# Nanobody design against a YlmC/YmxH family sporulation protein

The target was a YlmC/YmxH family sporulation protein from an uncultured Agathobaculum species, possibly one domain of it. The binder was a nanobody, numbered sequentially along its chain. All structures were computed, and every verdict on binding came from a prediction about the interface, with nothing measured.

Target sequence: MGLMRFSELHCREVINLCDGARLGEVCDLIFDPVCGQITAIVVPGQGGVLGLFSRQEQEIPWRCIETLGEDYILVKLPH

Starting nanobody: QVQLVESGGGLVQPGGSLRLSCVASGFISGVLLHNWFRQAPGKEREFVAGVTVEDDKTYYADSVKGRFTVSRDDAKNTVYLQMNSLKPEDTGVYYCKRIPRKGSPDLWGQGTQVTVSS

Predicted complex (target, then binder):
């Protein structure tokens, strides 16, 4: 696997293997600024009462990524 | 309009084998994933197996690894689940799911019953 720009990752839809759920597109990364290690990807969440707080985001640890496909990211999240 | 139809379920003794088929009734553009799920009575639906269309990478739940094999026949628009060394805990309704690119709805089959009992 070669180097990748975040813009390439940002457009990919995240799909949970365990239930086939579409979790949305990657909207952010979390990294450790001391060593530069990426620790998580971030997807939009359905937050708040009746979606009024749509800014609630879901962090998915990098270790949960099973596949970085060309058009999608497959993750394995526990139930 | 496109429908998925599972077949190949039935009653089998422990240690037996079954091959499930999932046939699509028409063309489905942009499929990314083919998944199999199962649901036992009184339990939540659980992932069983899947395959990516991009590179044919297969994935299995730990409980079925080494016993089940997922495969595809694109000419027949069909996905298979070969189930070997069946156990009573494999009993349930098996569903296929096809997950297309964003912009098209996910597709589910109606399910086929698998019963493993002596």
């Amino acid at each position: 696997m070669g180097l990748m720009r975040f813009s390439e990752l940002h457009c990919r839809e995240v799909i949970n293997l365990c239930d086939g759920a579409r979790l949305g597109e990657v909207c952010d990364l979390i990294f450790d600024p001391v060593c530069g290690q990426i620790t998580a990807i971030v997807v939009p969440g359905q937050g708040g009462v009746l979606g009024l707080f749509s800014r609630q985001e879901q962090e998915i640890p990098w270790r949960c990524i099973e596949t970085l496909g060309e058009d999608y990211i497959l993750v394995k999240l526990p139930h | 309009q496109v429908q998925l139809v599972e077949s190949g379920g039935g009653l089998v003794q422990p240690g037996g084998s079954l091959r499930l088929s999932c046939v699509a009734s028409g063309f489905i553009s942009g499929v990314l994933l083919h998944n199999w799920f199962r649901q036992a009575p009184g339990k939540e639906r659980e992932f069983v197996a899947g395959v990516t269309v991009e590179d044919d990478k297969t994935y299995y739940a730990d409980s079925v690894k080494g016993r089940f094999t997922v495969s595809r026949d694109d000419a027949k628009n069909t996905v298979y689940l070969q189930m070997n060394s069946l156990k009573p805990e494999d009993t349930g309704v098996y569903y296929c799911k096809r997950i297309p690119r964003k912009g098209s709805p996910d597709l589910w089959g109606q399910g086929t019953q698998v019963t493993v009992s002596s």

The site spanned strands and loops of the target. It offered hydrophobic side chains (I15, L17, Y72, L74), a loop running through C18 and D19 toward G20, a basic R22, and acidic residues including E13, E25, E66, E70 and D71. A script chose the substitutions, and each variant was built on and compared with the incumbent, the best design up to that point.

## 1. Positions 32 and 33

Two CDR1 substitutions, L to V at position 32 and L to Y at position 33, made the modelled interaction much stronger. V32 kept the leucine's contact with target Y72. L33 had rested against target I15 and L74, whereas Y33 lay against L17 and G20 and hydrogen-bonded to the L17 backbone. Tyrosine combines a flat packing surface with a hydroxyl, which plausibly suited this exposed main chain, although the two substitutions were not separated. Binder K102 also gained a hydrogen bond to the target C11 backbone. This variant became the incumbent.

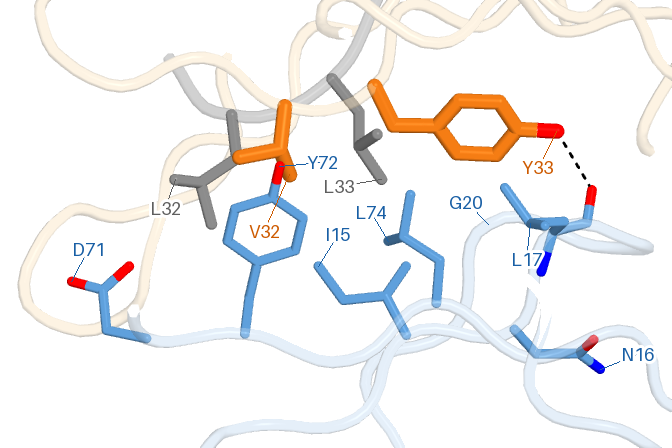
L to V at position 32 and L to Y at 33, near target I15, L17, G20 and Y72, with old side chains gray, new ones orange and target residues blue. Here and below, any dashes link polar atoms that lie close in one sampled model; the text counts only contacts that most of the models share.

## 2. Positions 33, 52 and 54

With Y to W at position 33, T to V at position 52 and E to G at position 54, predicted affinity was far lower. No reliable complex emerged. Tryptophan lacks the hydroxyl of Y33, and glycine could not replace the side chain of E54 in CDR2, which had hydrogen-bonded to target Y72. T52 had rested against target L74. Any of the three changes could have contributed.

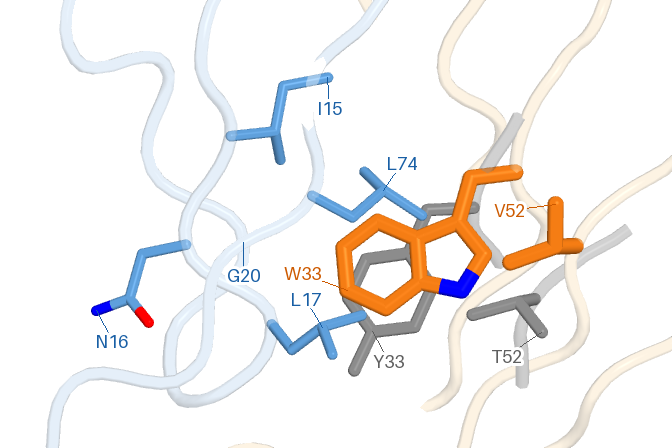
Y to W at position 33 and T to V at 52, near target L17, G20 and L74.

## 3. Positions 33, 99 and 102

A variant with Y to F at position 33, I to A at position 99 and K to L at position 102 was predicted to bind much more weakly. Its placement was uncertain. Phenylalanine removed the hydroxyl, and alanine shortened a CDR3 side chain that had covered target I15 and G20. Leucine could supply neither K102's salt bridge to target E25 nor its hydrogen bond to the C11 backbone.

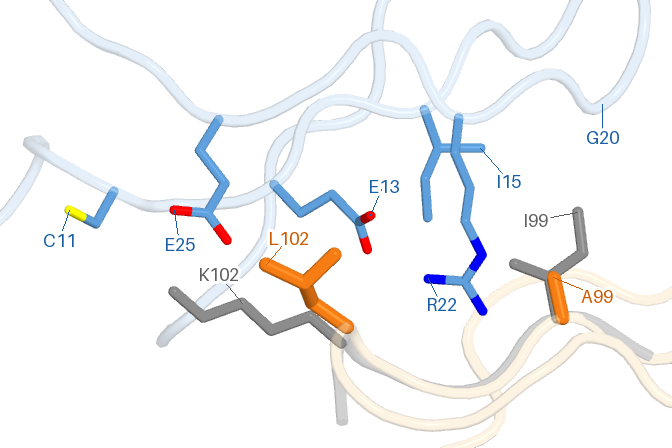
I to A at position 99 and K to L at 102, laid onto the incumbent's pose near target C11, I15, G20 and E25.

## 4. Positions 102 and 106

After K to D at position 102 and D to F at position 106, the modelled interaction got far weaker. There was no dependable pose. The incumbent's CDR3 had paired K102 with target E25 and D106 with target R22. Both salt bridges became impossible, and an aspartate near target E13 and E25 would probably be repelled.

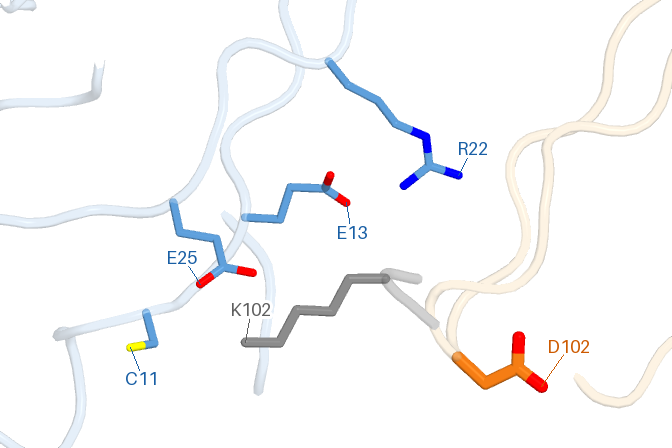
K to D at position 102, laid onto the incumbent's pose near target E13, R22 and E25.

## 5. Positions 30, 32 and 102

G to N at position 30, V to L at position 32 and K to R at position 102 lowered predicted affinity sharply. Position 30 had no consistent target contact either way, and L32 still met target Y72. R102, however, only grazed target R22, losing the lysine's contacts with C11, E13 and E25. Positive charge alone seemed insufficient here, perhaps because the broad guanidinium fitted poorly, though the leucine may also have mattered.

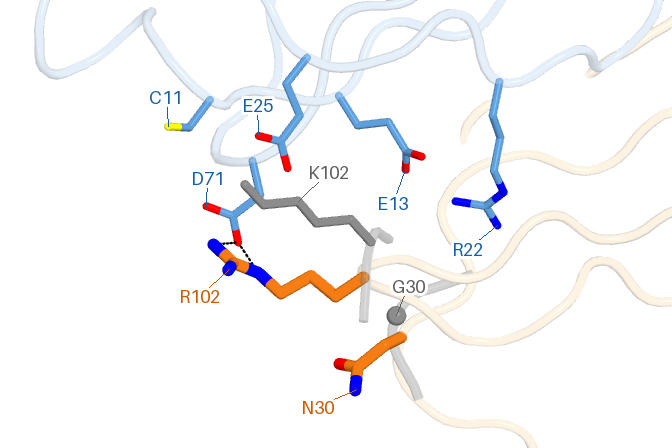
G to N at position 30 and K to R at 102, with target C11, E13, R22 and E25.

## 6. Positions 99, 100 and 104

Combining I to L at position 99, P to R at position 100 and S to I at position 104 raised predicted affinity. L99 kept the contact with target I15 and exchanged G20 for R22, while binder V32 now reached I15 too. R100 retained the proline's backbone hydrogen bond to target R22. I104 lost the serine's backbone bond to that residue and only brushed it. Better hydrophobic packing around I15 was a possible explanation, but no single substitution could be credited. All three were carried forward in the new incumbent.

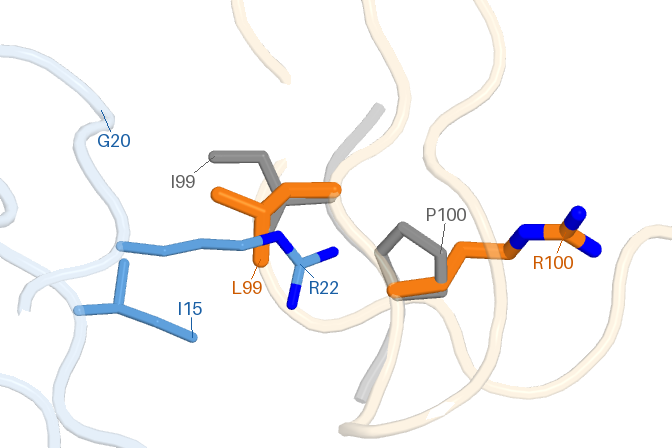
I to L at position 99 and P to R at 100, beside target I15, G20 and R22.

## 7. Positions 32 and 100

Two reversions, V to L at position 32 and R to P at position 100, gave much lower predicted affinity. L32 touched target Y72 but lacked the valine's contact with I15, and binder R101 lost its packing against Y72. The backbone bond from position 100 to target R22 survived. The longer leucine may have seated CDR1 less well, or proline may have constrained CDR3.

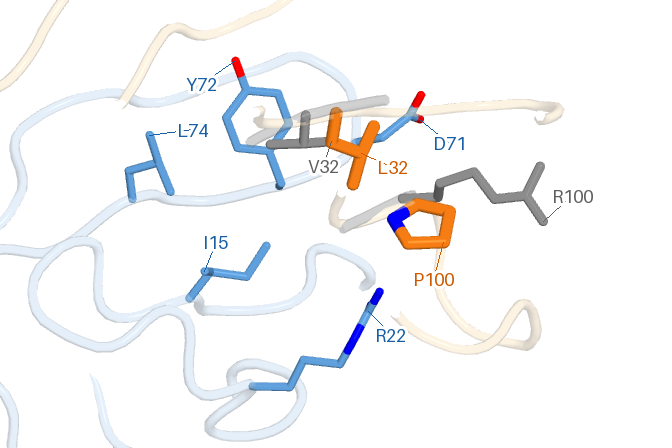
V to L at position 32 and R to P at 100, near target I15, R22 and Y72.

## 8. Positions 57, 59 and 100

K to S at position 57, Y to A at position 59 and R to Y at position 100 left predicted affinity about the same. In CDR2, position 57 still only skimmed target E66, and alanine still touched target L17. Y100 kept the bond to target R22, as a main-chain interaction can. Binder T52 gained packing on target L17, and the backbone of binder T58 bonded to target K76. These side chains appeared replaceable, at least together, and the incumbent stayed.

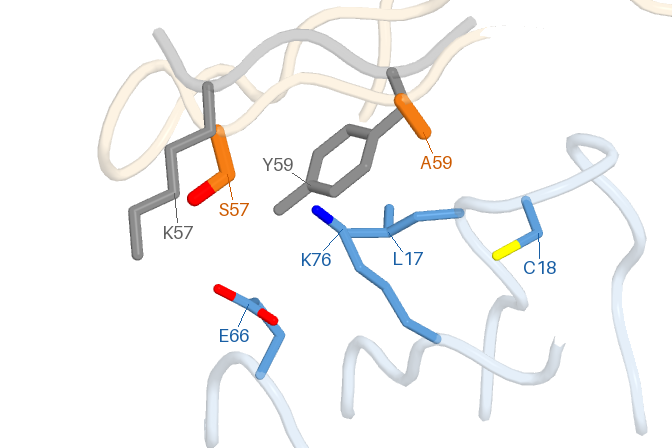
K to S at position 57 and Y to A at 59, near target L17, E66 and K76.

## 9. Positions 33, 57 and 106

The modelled interaction weakened greatly with Y to I at position 33, K to Y at position 57 and D to W at position 106. The binder could not be placed with confidence. K57 had been peripheral, so likelier causes were the loss of the tyrosine's bond to target L17 and of the aspartate's pairing with target R22.

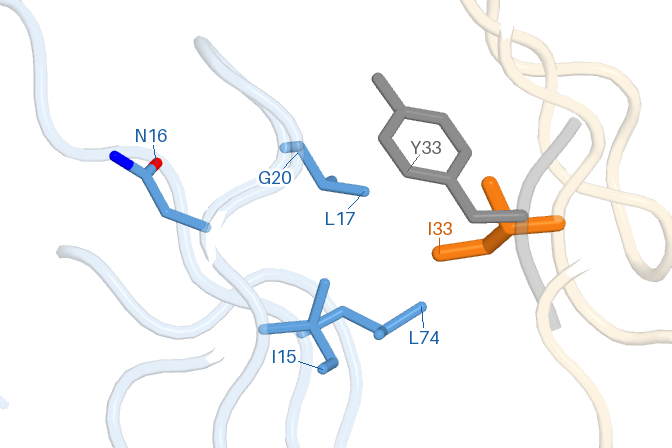
Y to I at position 33, beside target I15, L17 and G20.

## 10. Positions 33 and 106

Y to S at position 33 with D to E at position 106 was predicted to bind far more weakly. No trustworthy pose resulted, although each substitution preserved a functional group. Serine's hydroxyl was probably too close to the main chain to reach target L17, and glutamate's extra length may have misplaced the charge facing target R22.

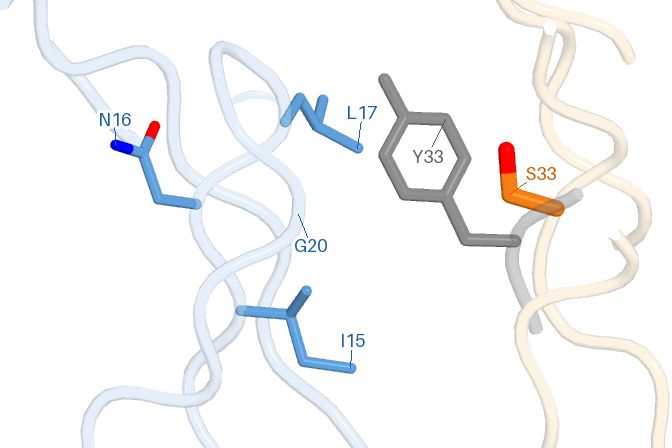
Y to S at position 33, with target I15, L17 and G20.

## 11. Positions 33 and 100

For Y to R at position 33 plus R to S at position 100, predicted affinity was much lower. The binding mode was unresolved. Position 100 had bonded to target R22 through its backbone, which serine could also do, so suspicion fell mainly on placing a flexible, charged arginine where the ring had met target L17 and G20.

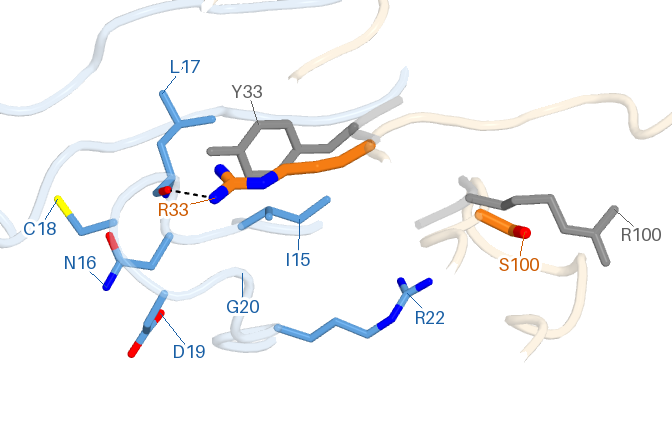
Y to R at position 33 and R to S at 100, near target L17, G20 and R22.

## 12. Positions 33, 35 and 55

Y to F at position 33, N to R at position 35 and D to N at position 55 weakened the modelled interaction severely. No convincing complex formed. Binder N35 and D55 had only brushed target G20 and T67, respectively. The missing hydroxyl was again a candidate cause, but a bulky R35 could also have crowded the target loop.

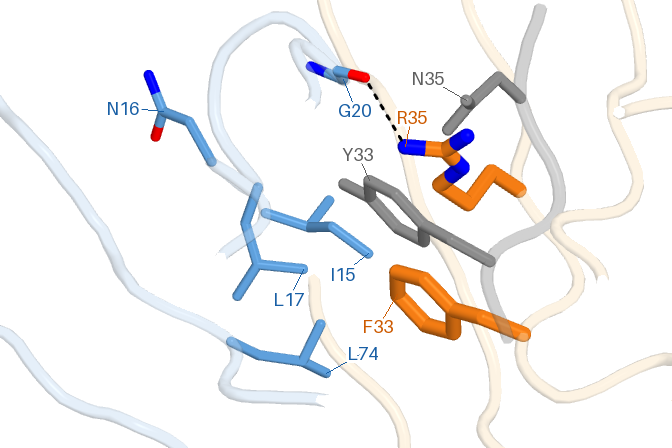
Y to F at position 33 and N to R at 35, beside target L17 and G20.

## 13. Positions 101 and 106

With R to Y at position 101 and D to N at position 106, the nanobody was predicted to bind much more weakly. Its pose was unreliable. R101 had formed salt bridges with target E70 and D71 while lying against Y72, and D106 had paired with target R22. Both replacements can hydrogen-bond but are neutral, suggesting that charge mattered at one or both positions.

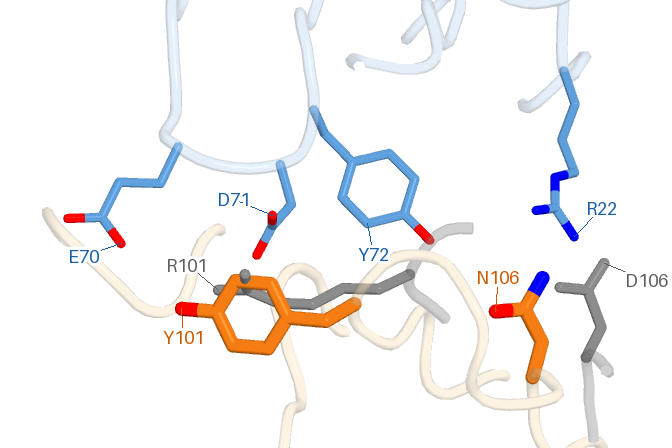
R to Y at position 101 and D to N at 106, with target R22, E70, D71 and Y72.

## 14. Positions 33 and 106

Predicted affinity fell steeply on changing Y to R at position 33 and D to T at position 106. The model settled on no credible arrangement. The variant gave up both the ring against target L17 and the negative charge facing target R22, so the costs could not be told apart.

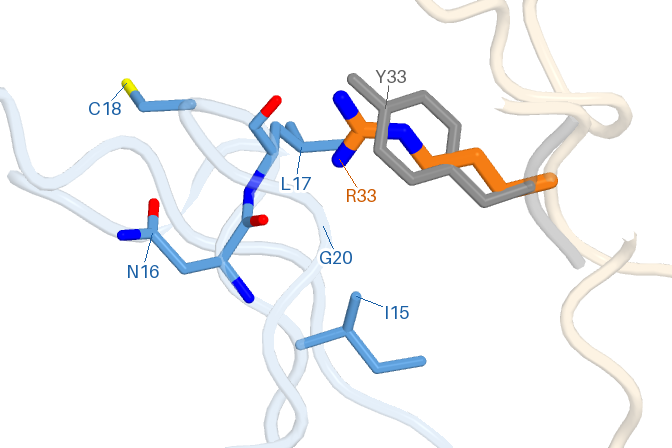
Y to R at position 33, laid onto the incumbent's pose beside target L17 and G20.

## 15. Positions 54, 99 and 101

E to D at position 54, L to F at position 99 and R to Y at position 101 made the modelled interaction far weaker. D54 kept the hydrogen bond to target Y72, and Y101 still lay against that ring, but the salt bridges to E70 and D71 vanished. F99 added contact with target G20, while binder Y33 and K97 lost theirs and V32 lost target I15. The larger ring may have displaced its neighbours, compounding the loss of charge.

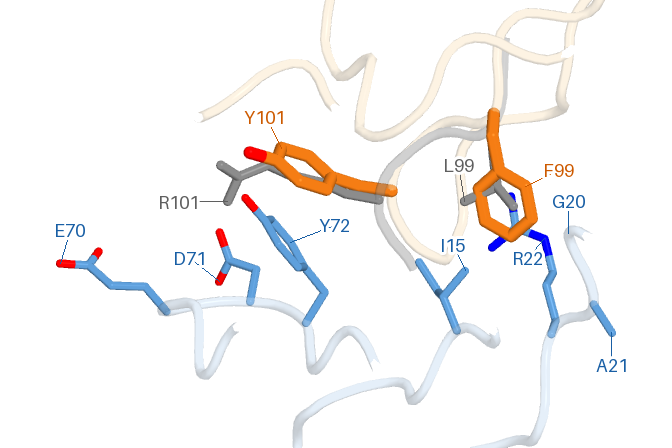
L to F at position 99 and R to Y at 101, near target I15, G20, E70 and D71.

## 16. Positions 33 and 100

Y to L at position 33 and R to G at position 100 produced much lower predicted affinity. L33 still touched target L17 but lost the backbone hydrogen bond and the G20 contact. Binder N35 took up a bond to the L17 backbone, apparently without compensating, and binder K97 lost its bond to target G20. G100 kept its link to target R22, though glycine may have loosened CDR3.

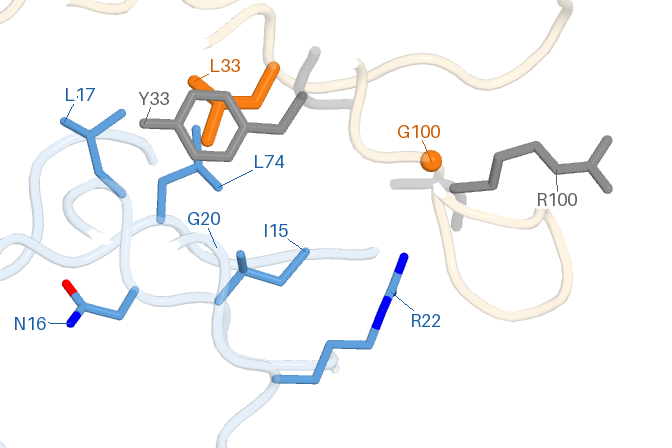
Y to L at position 33 and R to G at 100, with target L17, G20 and R22.

## 17. Positions 32 and 97

The pair V to L at position 32 and K to Y at position 97 was predicted to bind far more weakly. No pose could be trusted. K97, at the base of CDR3, had hydrogen-bonded to the target G20 backbone, a job that a rigid ring may do poorly. Leucine at position 32 had also accompanied earlier declines, so either change could have been responsible.

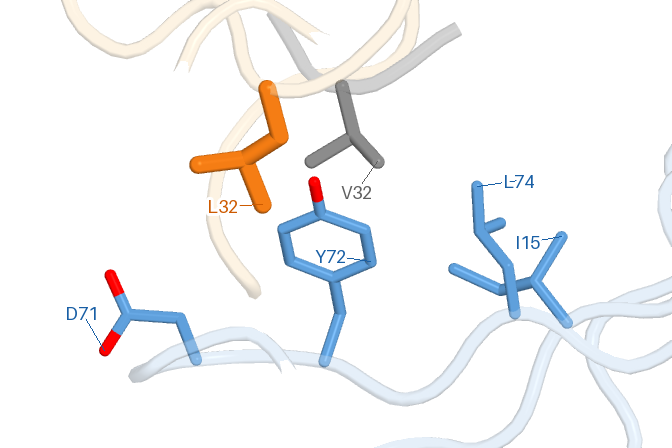
V to L at position 32, near target I15, Y72 and L74.

## 18. Positions 52 and 55

Following T to I at position 52 and D to T at position 55, the modelled interaction got much weaker. I52 packed against target L17 and L74, which threonine had only grazed, and position 55 remained marginal at target T67. Binder K57 even gained a salt bridge to target E66. However, binder V32 shifted from target I15 to L74, and Y33 lost target G20. Extra bulk in CDR2 may have nudged CDR1 out of place, but the contacts did not fully explain so large a drop.

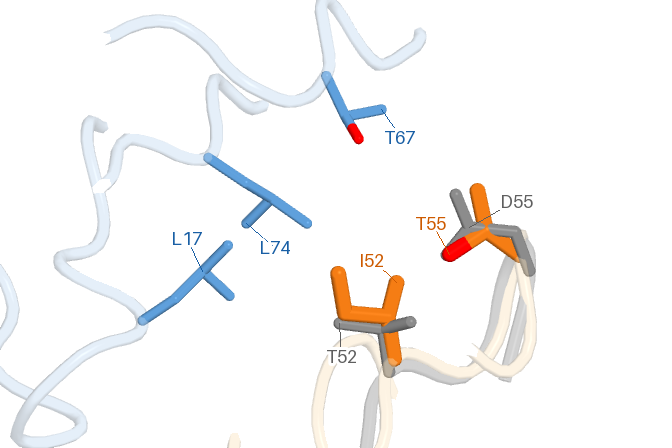
T to I at position 52 and D to T at 55, near target L17, T67 and L74.

## The best design and what the target favors

The best design was variant 6, which differed from the start by V32, Y33, L99, R100 and I104. It was predicted to bind much more tightly than the starting nanobody, with moderate confidence in the modelled interface.

Final nanobody: QVQLVESGGGLVQPGGSLRLSCVASGFISGVVYHNWFRQAPGKEREFVAGVTVEDDKTYYADSVKGRFTVSRDDAKNTVYLQMNSLKPEDTGVYYCKRLRRKGIPDLWGQGTQVTVSS

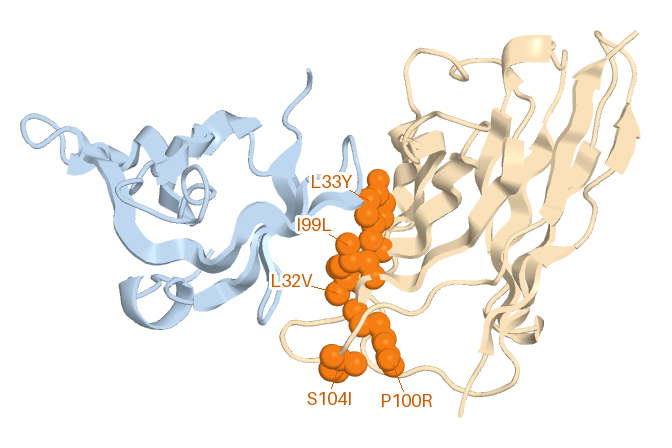
The final complex, with the target pale blue, the binder pale orange and side chains that differ from the start as orange spheres.

Because substitutions always came in groups, preferences at single positions remained inferences. The predictions favored closely fitted packing: a compact V32 against target I15 and Y72, an aliphatic L99 against I15 and R22, and Y33 lying on L17 and G20 while bonding to the L17 backbone. Every variant that replaced this tyrosine had far lower predicted affinity. Framework F47 covered target C18 and D19, and binder E54 bonded to target Y72.

In CDR3, the predictions favored K97 for the target G20 backbone, R101 for target E70 and D71, K102 for target C11 and E25, and D106 for target R22. Positions 57 and 59 looked more tolerant, as did position 100, which bonded through its backbone, although proline, glycine and serine there all appeared in variants predicted to be weaker. The changes to avoid were removing the CDR3 charges, assuming that a similar side chain would serve, and adding bulk at positions 32, 52 or 99, where new contacts could come at the expense of those with target I15 and G20.